Binding a helix-turn-helix regulator from Leucobacter

An arginine juts from the middle of this site, with more arginines nearby and several glutamates among them. The target is a helix-turn-helix transcriptional regulator from Leucobacter, and the binder is a 79-residue minibinder that meets it with its second and third helices. Every complex here is a computed model, so structures and outcomes are predictions rather than measurements.

Target sequence: MTKTKSVAAIEIGRRIREARQKLGISREDLSELSEMETTSIGRIERGESSPAVQSIVRLAFALETDPGQFISGITPDAYAPPSHQLKVRDLIRQRREQFGNGG

Starting binder: SLLALLEIAFELVEEVRKDAEDEDDIHILDIFEEDLKFMLKKAKTASEKGKKGIKKDVKEDIKELEELKESVMEKKKNQ

Predicted structure:
Amino acid sequence: MTKTKSVAAIEIGRRIREARQKLGISREDLSELSEMETTSIGRIERGESSPAVQSIVRLAFALETDPGQFISGITPDAYAPPSHQLKVRDLIRQRREQFGNGG
Amino acid sequence: SLLALLEIAFELVEEVRKDAEDEDDIHILDIFEEDLKFMLKKAKTASEKGKKGIKKDVKEDIKELEELKESVMEKKKNQ
């Protein structure tokens, strides 16, 4: 099953794919240069996986670009009140209501 | 051959697109198609090593597109 992770993941992936294509290299070439699996690169480029910081650094150096450019201008909004954060906020509110938060 | 694999991959994108309704699936199909166009253009000027790498990418894309096809069909089945 394939789903995009977030608007942020989509934009980061687009920037990585664009940089790779500008160099004229394949995902297999990038895999060799970055020491990352081609499957991981593909999913990152499609926004199906959010790259860890280490992955961003590896990809940027393999692509001979500044790692900051992949995340520049991205704000927390781009991660959508992330499904993770929504769950935590719901749990915290439930606990407050259950215990009355001081009553 | 590489060109034959590319043709198969392009046809698979169009096949899945006919049944895709989910915004995420449509976006993913657009990315597959865009990169297949890049690979086709690159194949025209690639070295033998470059063609081998592109061939591996296309084979991976076909596998991923088959998985997407199954996911799209399952979504329609559950509607």

Each design makes substitutions in the template, the best binder so far, and is compared with it.

The first design changes aspartate 57 to glutamate and scores far below the starting template. In helix 3, Asp57 hydrogen-bonds to the backbone of target Arg27 and Glu28. Glutamate keeps the Glu28 bond, reaches target Ser26 and forms a salt bridge with Arg27, but gives up the backbone bonds there, and binder Glu60 loses bonds to target Thr38 and Thr39. The extra methylene probably spoils a close fit.

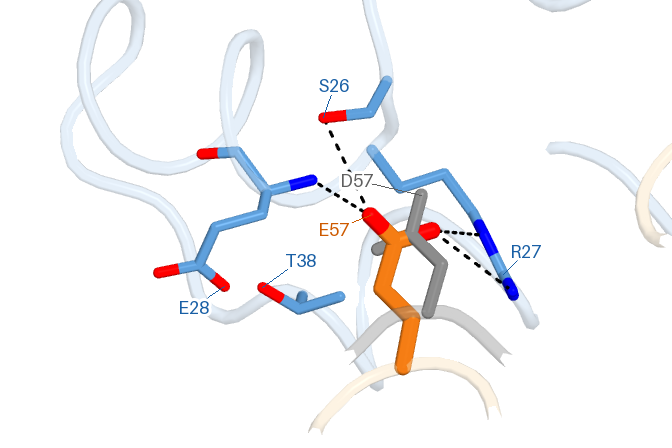
Aspartate 57 to glutamate by target Ser26, Arg27, Glu28 and Thr38, with the old side chain gray, the new orange and the target's residues blue. In every panel, a dashed line is a polar contact in that particular model; a bond that most other predictions lack is treated as absent in the text.

Changing aspartate 35 to proline, phenylalanine 38 to isoleucine, glutamate 64 to glutamine and glutamate 67 to tyrosine together scores far below the template. Binder Asp35 normally pairs with target Arg20 and Arg27, and binder Glu64 with Arg43 and Arg46. The new complex cannot be modeled reliably, so lost charge and a proline in helix 2 are only suspects.

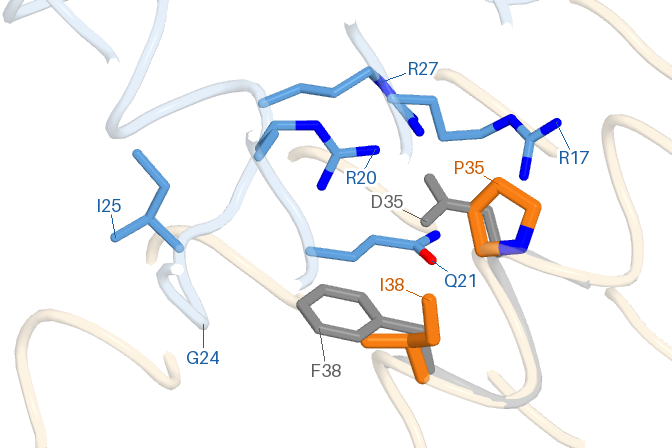
Phenylalanine 38 to isoleucine and aspartate 35 to proline, overlaid on the template's pose by target Arg20, Gln21 and Arg27.

Lysine 75 to isoleucine also scores far below the template. The lysine, late in helix 3, only grazes target Lys3, and the variant's placement is uncertain. The contacts do not explain the drop.

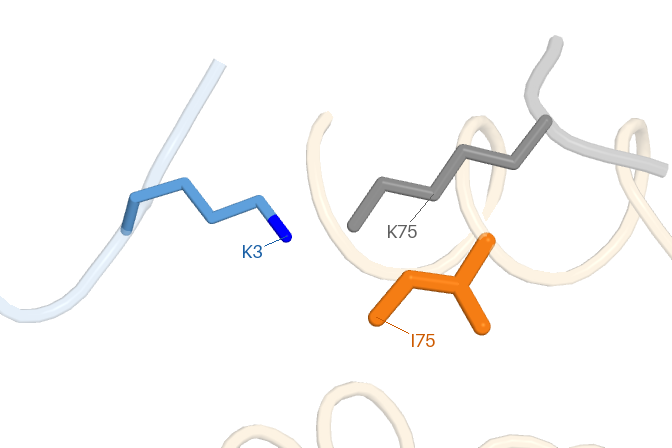
Lysine 75 to isoleucine, overlaid on the template's pose by target Lys3.

A design combining aspartate 24 to asparagine, phenylalanine 38 to serine, lysine 42 to asparagine and isoleucine 54 to histidine scores far below the template. It removes the charge that pairs with target Lys3 and shortens the side chains lying against target Gly24. With no dependable model, the blame cannot be divided.

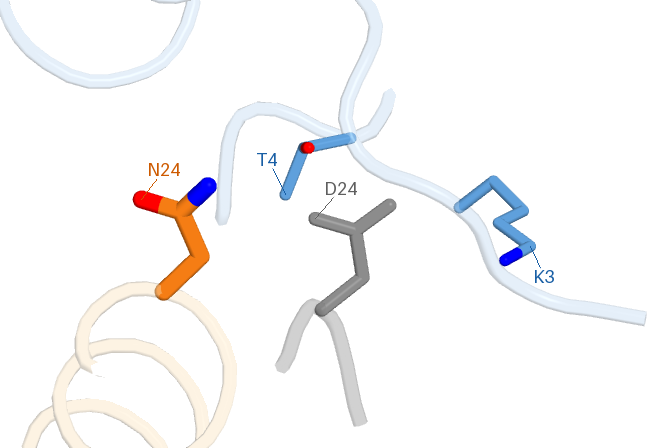
Aspartate 24 to asparagine, overlaid on the template's pose by target Lys3 and Thr4.

With phenylalanine 38 to glutamine alone, the binder scores far below the template. The ring in helix 2 rests on target Gln21, Gly24 and Ile25, whereas glutamine hardly reaches Gln21. New salt bridges elsewhere apparently cannot replace that packing.

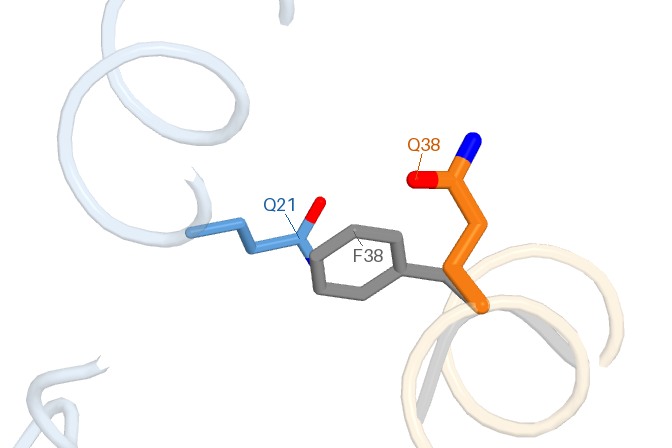
Phenylalanine 38 to glutamine by target Gln21, with the old binder overlaid on the new pose.

Phenylalanine 38 to asparagine likewise scores far below the template. Asparagine hydrogen-bonds to target Gln21, but the ring's packing is gone and binder Asp35 loses target Arg20. Glycine leaves the target's backbone exposed here, which probably suits a broad, flat side chain.

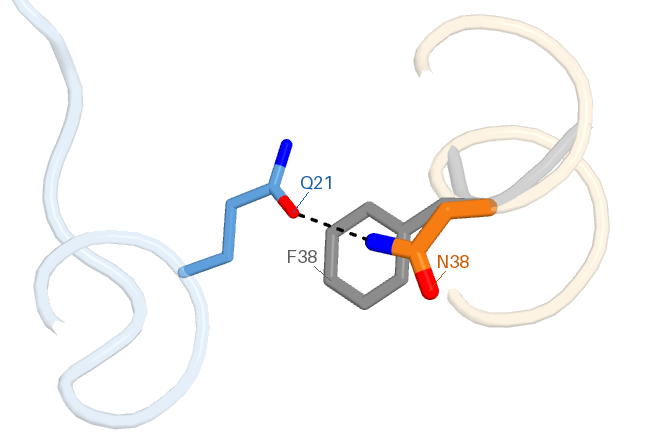
Phenylalanine 38 to asparagine by target Gln21, with the old binder overlaid on the new pose.

Aspartate 61 to serine, in helix 3, puts the score far below the template's. A salt bridge to target Arg27 becomes a hydrogen bond, and binder Glu64 trades target Arg43 for Arg27. That shift suggests that this central arginine needs negative charge nearby.

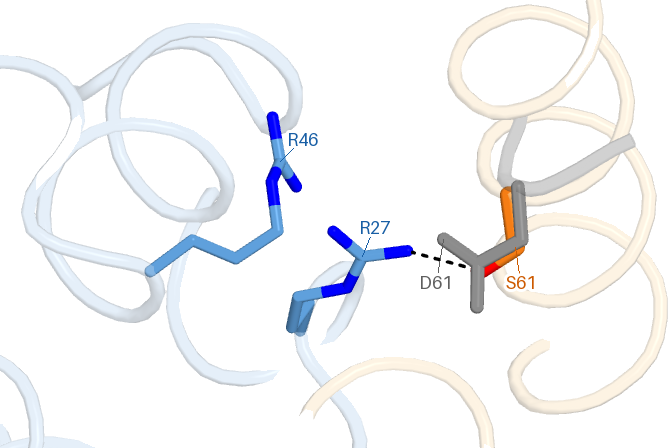
Aspartate 61 to serine, with target Arg27 and Arg46.

Next door, glutamate 60 to threonine scores about level with the template and is not kept. Glutamate lies against target Thr38 and Thr39 and hydrogen-bonds to them, while threonine just brushes Thr39. Those contacts look convincing but seem to add little.

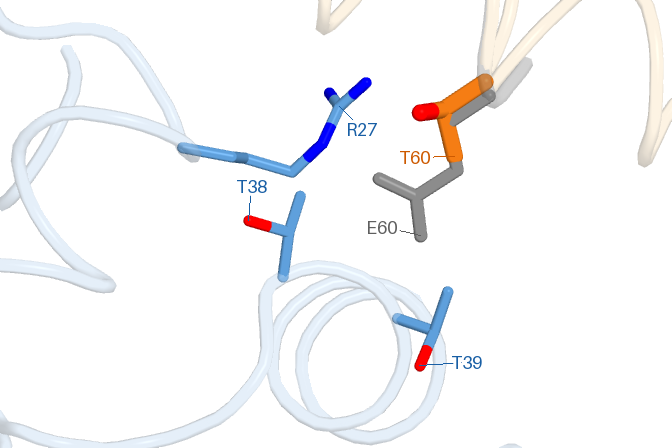
Glutamate 60 to threonine, with target Arg27, Thr38 and Thr39.

Glycine 53 to aspartate scores below the template. The glycine, in helix 3, skims target Ser26 and Glu28. Aspartate presses against Glu28 and approaches target Asp29, while binder Lys56 loses its salt bridge to Glu28. Repulsion from this acidic patch is the likely cost.

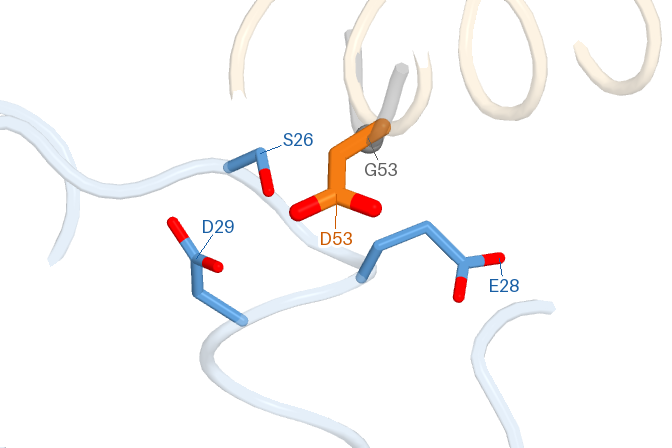
Glycine 53 to aspartate, with target Ser26, Glu28 and Asp29.

Together, phenylalanine 32 to tyrosine, lysine 56 to glutamate, glutamate 60 to glutamine and aspartate 61 to tyrosine score far below the template. No trustworthy arrangement emerges. Removing an acid from target Arg27 and placing one by target Glu28 could both hurt, though neither is isolated here.

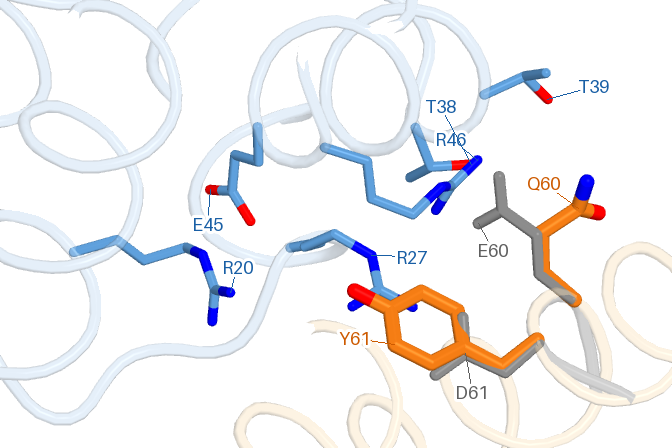
Glutamate 60 to glutamine and aspartate 61 to tyrosine, overlaid on the template's pose by target Arg27, Thr38 and Thr39.

Changing aspartate 24 to leucine brings the score below the template's. In helix 2, the aspartate pairs with target Lys3 and hydrogen-bonds to Thr4. Leucine instead leans on target Lys5 and Val88, apparently a poor exchange for those polar contacts.

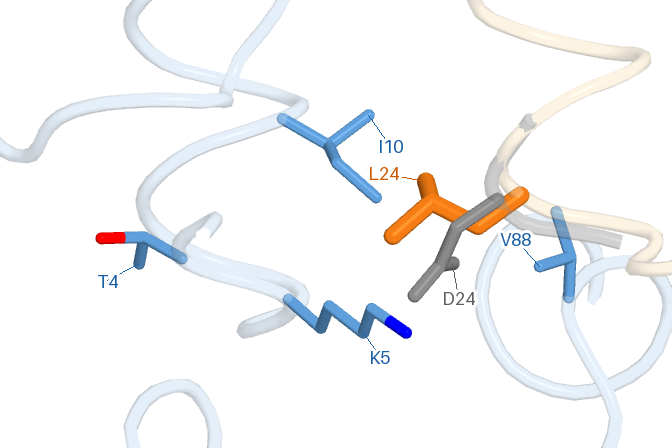
Aspartate 24 to leucine by target Thr4, Lys5 and Val88, with the old binder overlaid on the new pose.

Aspartate 35 to tyrosine scores far below the template. The aspartate links target Arg20 and Arg27 and hydrogen-bonds to Gln21, whereas the variant has no well-defined binding position. A bulky neutral ring presumably cannot stand in for a carboxylate between arginines.

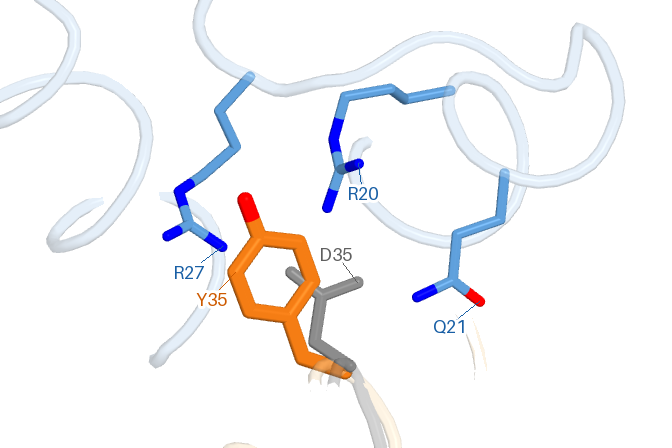
Aspartate 35 to tyrosine, overlaid on the template's pose by target Arg20, Gln21 and Arg27.

Glutamate 67 to proline scores above the template and is carried forward. The glutamate only grazes target Arg43, and proline makes no lasting contact. A close approach between binder Asp57 and the like-charged target Glu28 disappears, perhaps through a small adjustment of helix 3. Proline usually disrupts helices, and its own contacts do not explain the gain.

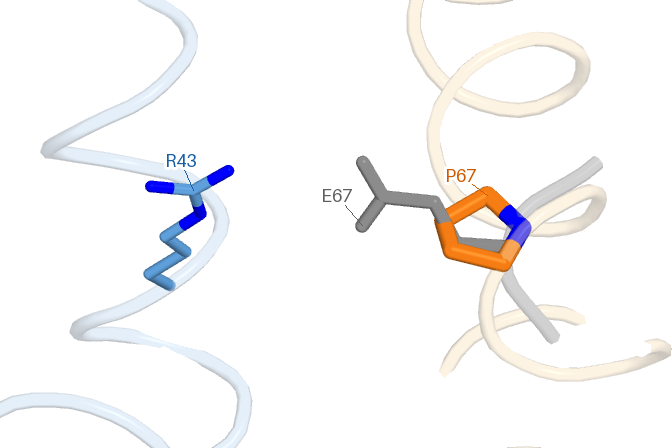
Glutamate 67 to proline, with target Arg43.

Adding glutamate 34 to asparagine, glutamate 64 to tryptophan, leucine 68 to glutamine and lysine 75 to leucine gives a design that scores far below the new template. Binder Glu34 pairs with target Arg17, and binder Glu64 with Arg43 and Arg46. Losing these acids is a plausible cause, but the substitutions come together and the new geometry is unreliable.

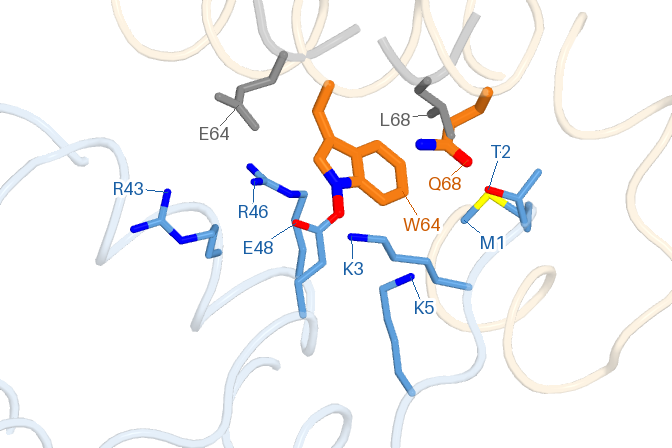
Glutamate 64 to tryptophan and leucine 68 to glutamine, with target Lys3, Arg43, Arg46 and Glu48.

Phenylalanine 32 to tryptophan, in helix 2, scores far below the template. Either ring lies against target Arg46, so the contacts offer no explanation, although the larger one may fit poorly.

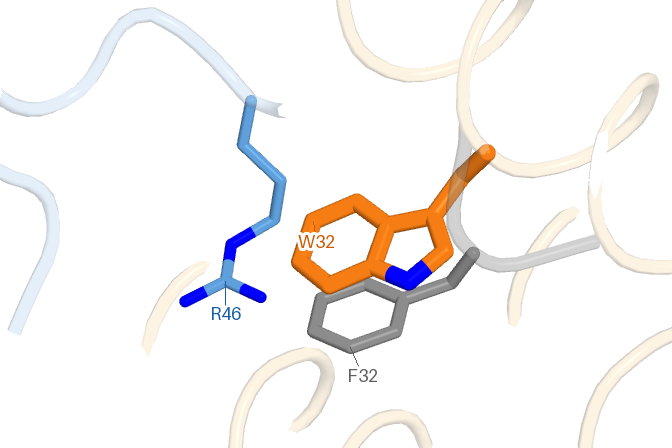
Phenylalanine 32 to tryptophan, with target Arg46.

The design with aspartate 35 to glutamate, phenylalanine 38 to tryptophan, lysine 42 to arginine and glutamate 70 to alanine scores above the template and replaces it. Binder Glu35 keeps the aspartate's partners, and Trp38 covers target Gln21 and Gly24, though no longer Ile25. Binder Arg42 adds a hydrogen bond to the backbone of Gly24, while position 70 stays clear of the target. Elsewhere, binder Lys49 gains a salt bridge to target Asp29. The interface substitutions preserve their chemical character, but none can be credited alone.

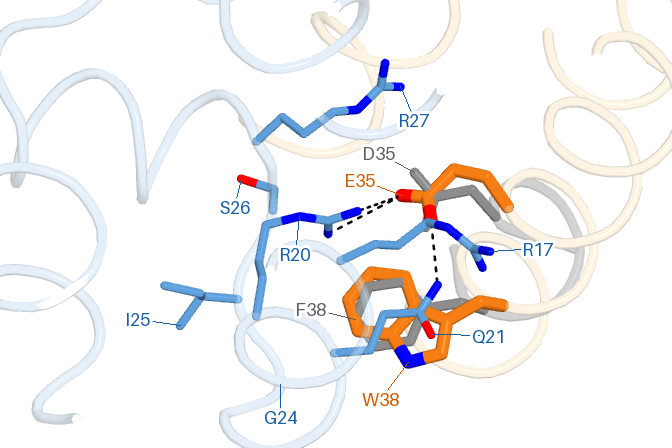
Aspartate 35 to glutamate and phenylalanine 38 to tryptophan, with target Arg20, Gln21, Gly24 and Arg27.

Valine 58 to alanine scores about the same as this template, which stays. Neither side chain at this helix 3 position holds a contact with the target.

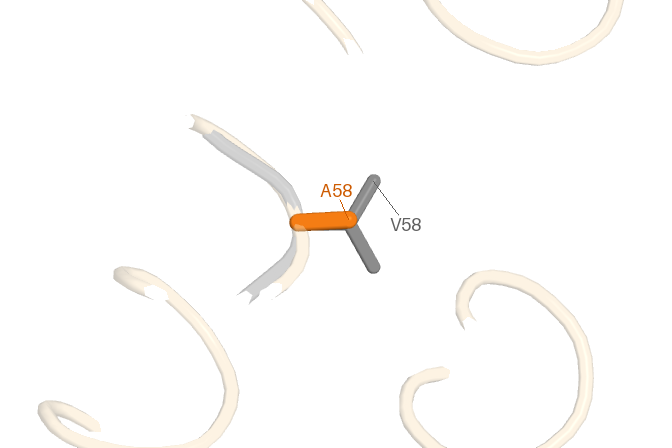
Valine 58 to alanine, with no target residue near enough to draw.

Serine 47 to aspartate leaves the score essentially unchanged and is not adopted. This loop position has no steady target partner either way, and added contacts from binder Asp24 and Ile28 to target Thr4 bring no evident benefit.

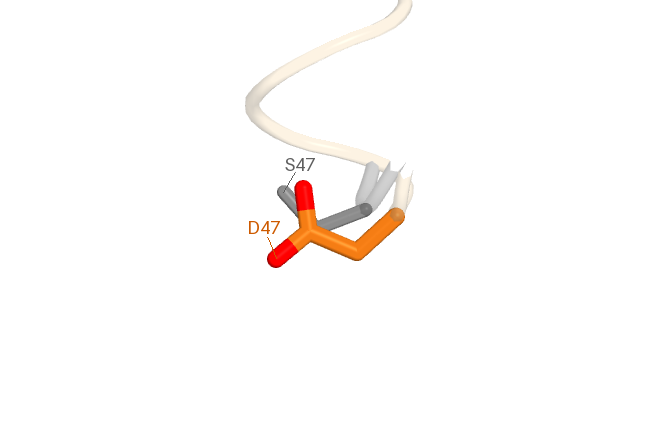
Serine 47 to aspartate, with no target residue near enough to draw.

The best design overall scores above the start and carries Glu35, Trp38, Arg42, Pro67 and Ala70. Its interface is predicted with confidence.

Final binder: SLLALLEIAFELVEEVRKDAEDEDDIHILDIFEEELKWMLKRAKTASEKGKKGIKKDVKEDIKELEPLKASVMEKKKNQ

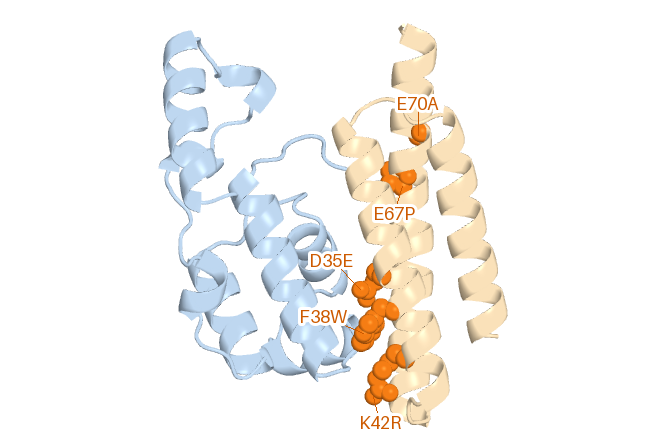
The final complex, with the target pale blue, the binder pale orange and side chains that differ from the start as orange spheres.

The predictions favor a binder that meets the target's arginines with acids. Around target Arg27, that means a short aspartate at binder position 57, an aspartate at 61, and either aspartate or glutamate at 35, which also reaches target Arg20. Binder Glu34 and Glu64 serve the outer arginines, though neither is tested alone. Position 38 does best with an aromatic ring over target Gln21 and Gly24, accompanied in the best design by Arg42. Position 32 prefers phenylalanine to tryptophan against target Arg46, and 24 prefers aspartate to leucine. Binder Lys49 and Lys56 complement the acidic patch around target Glu28 and Asp29.

The models disfavor neutralizing the acids around target Arg27, lengthening binder Asp57, putting small polar side chains at 38 and bringing an acid toward the acidic patch. They tolerate the substitutions tried at 47, 58 and 60. Even positions with little contact can matter to predicted binding, since proline is favored at 67 and isoleucine is strongly disfavored at 75.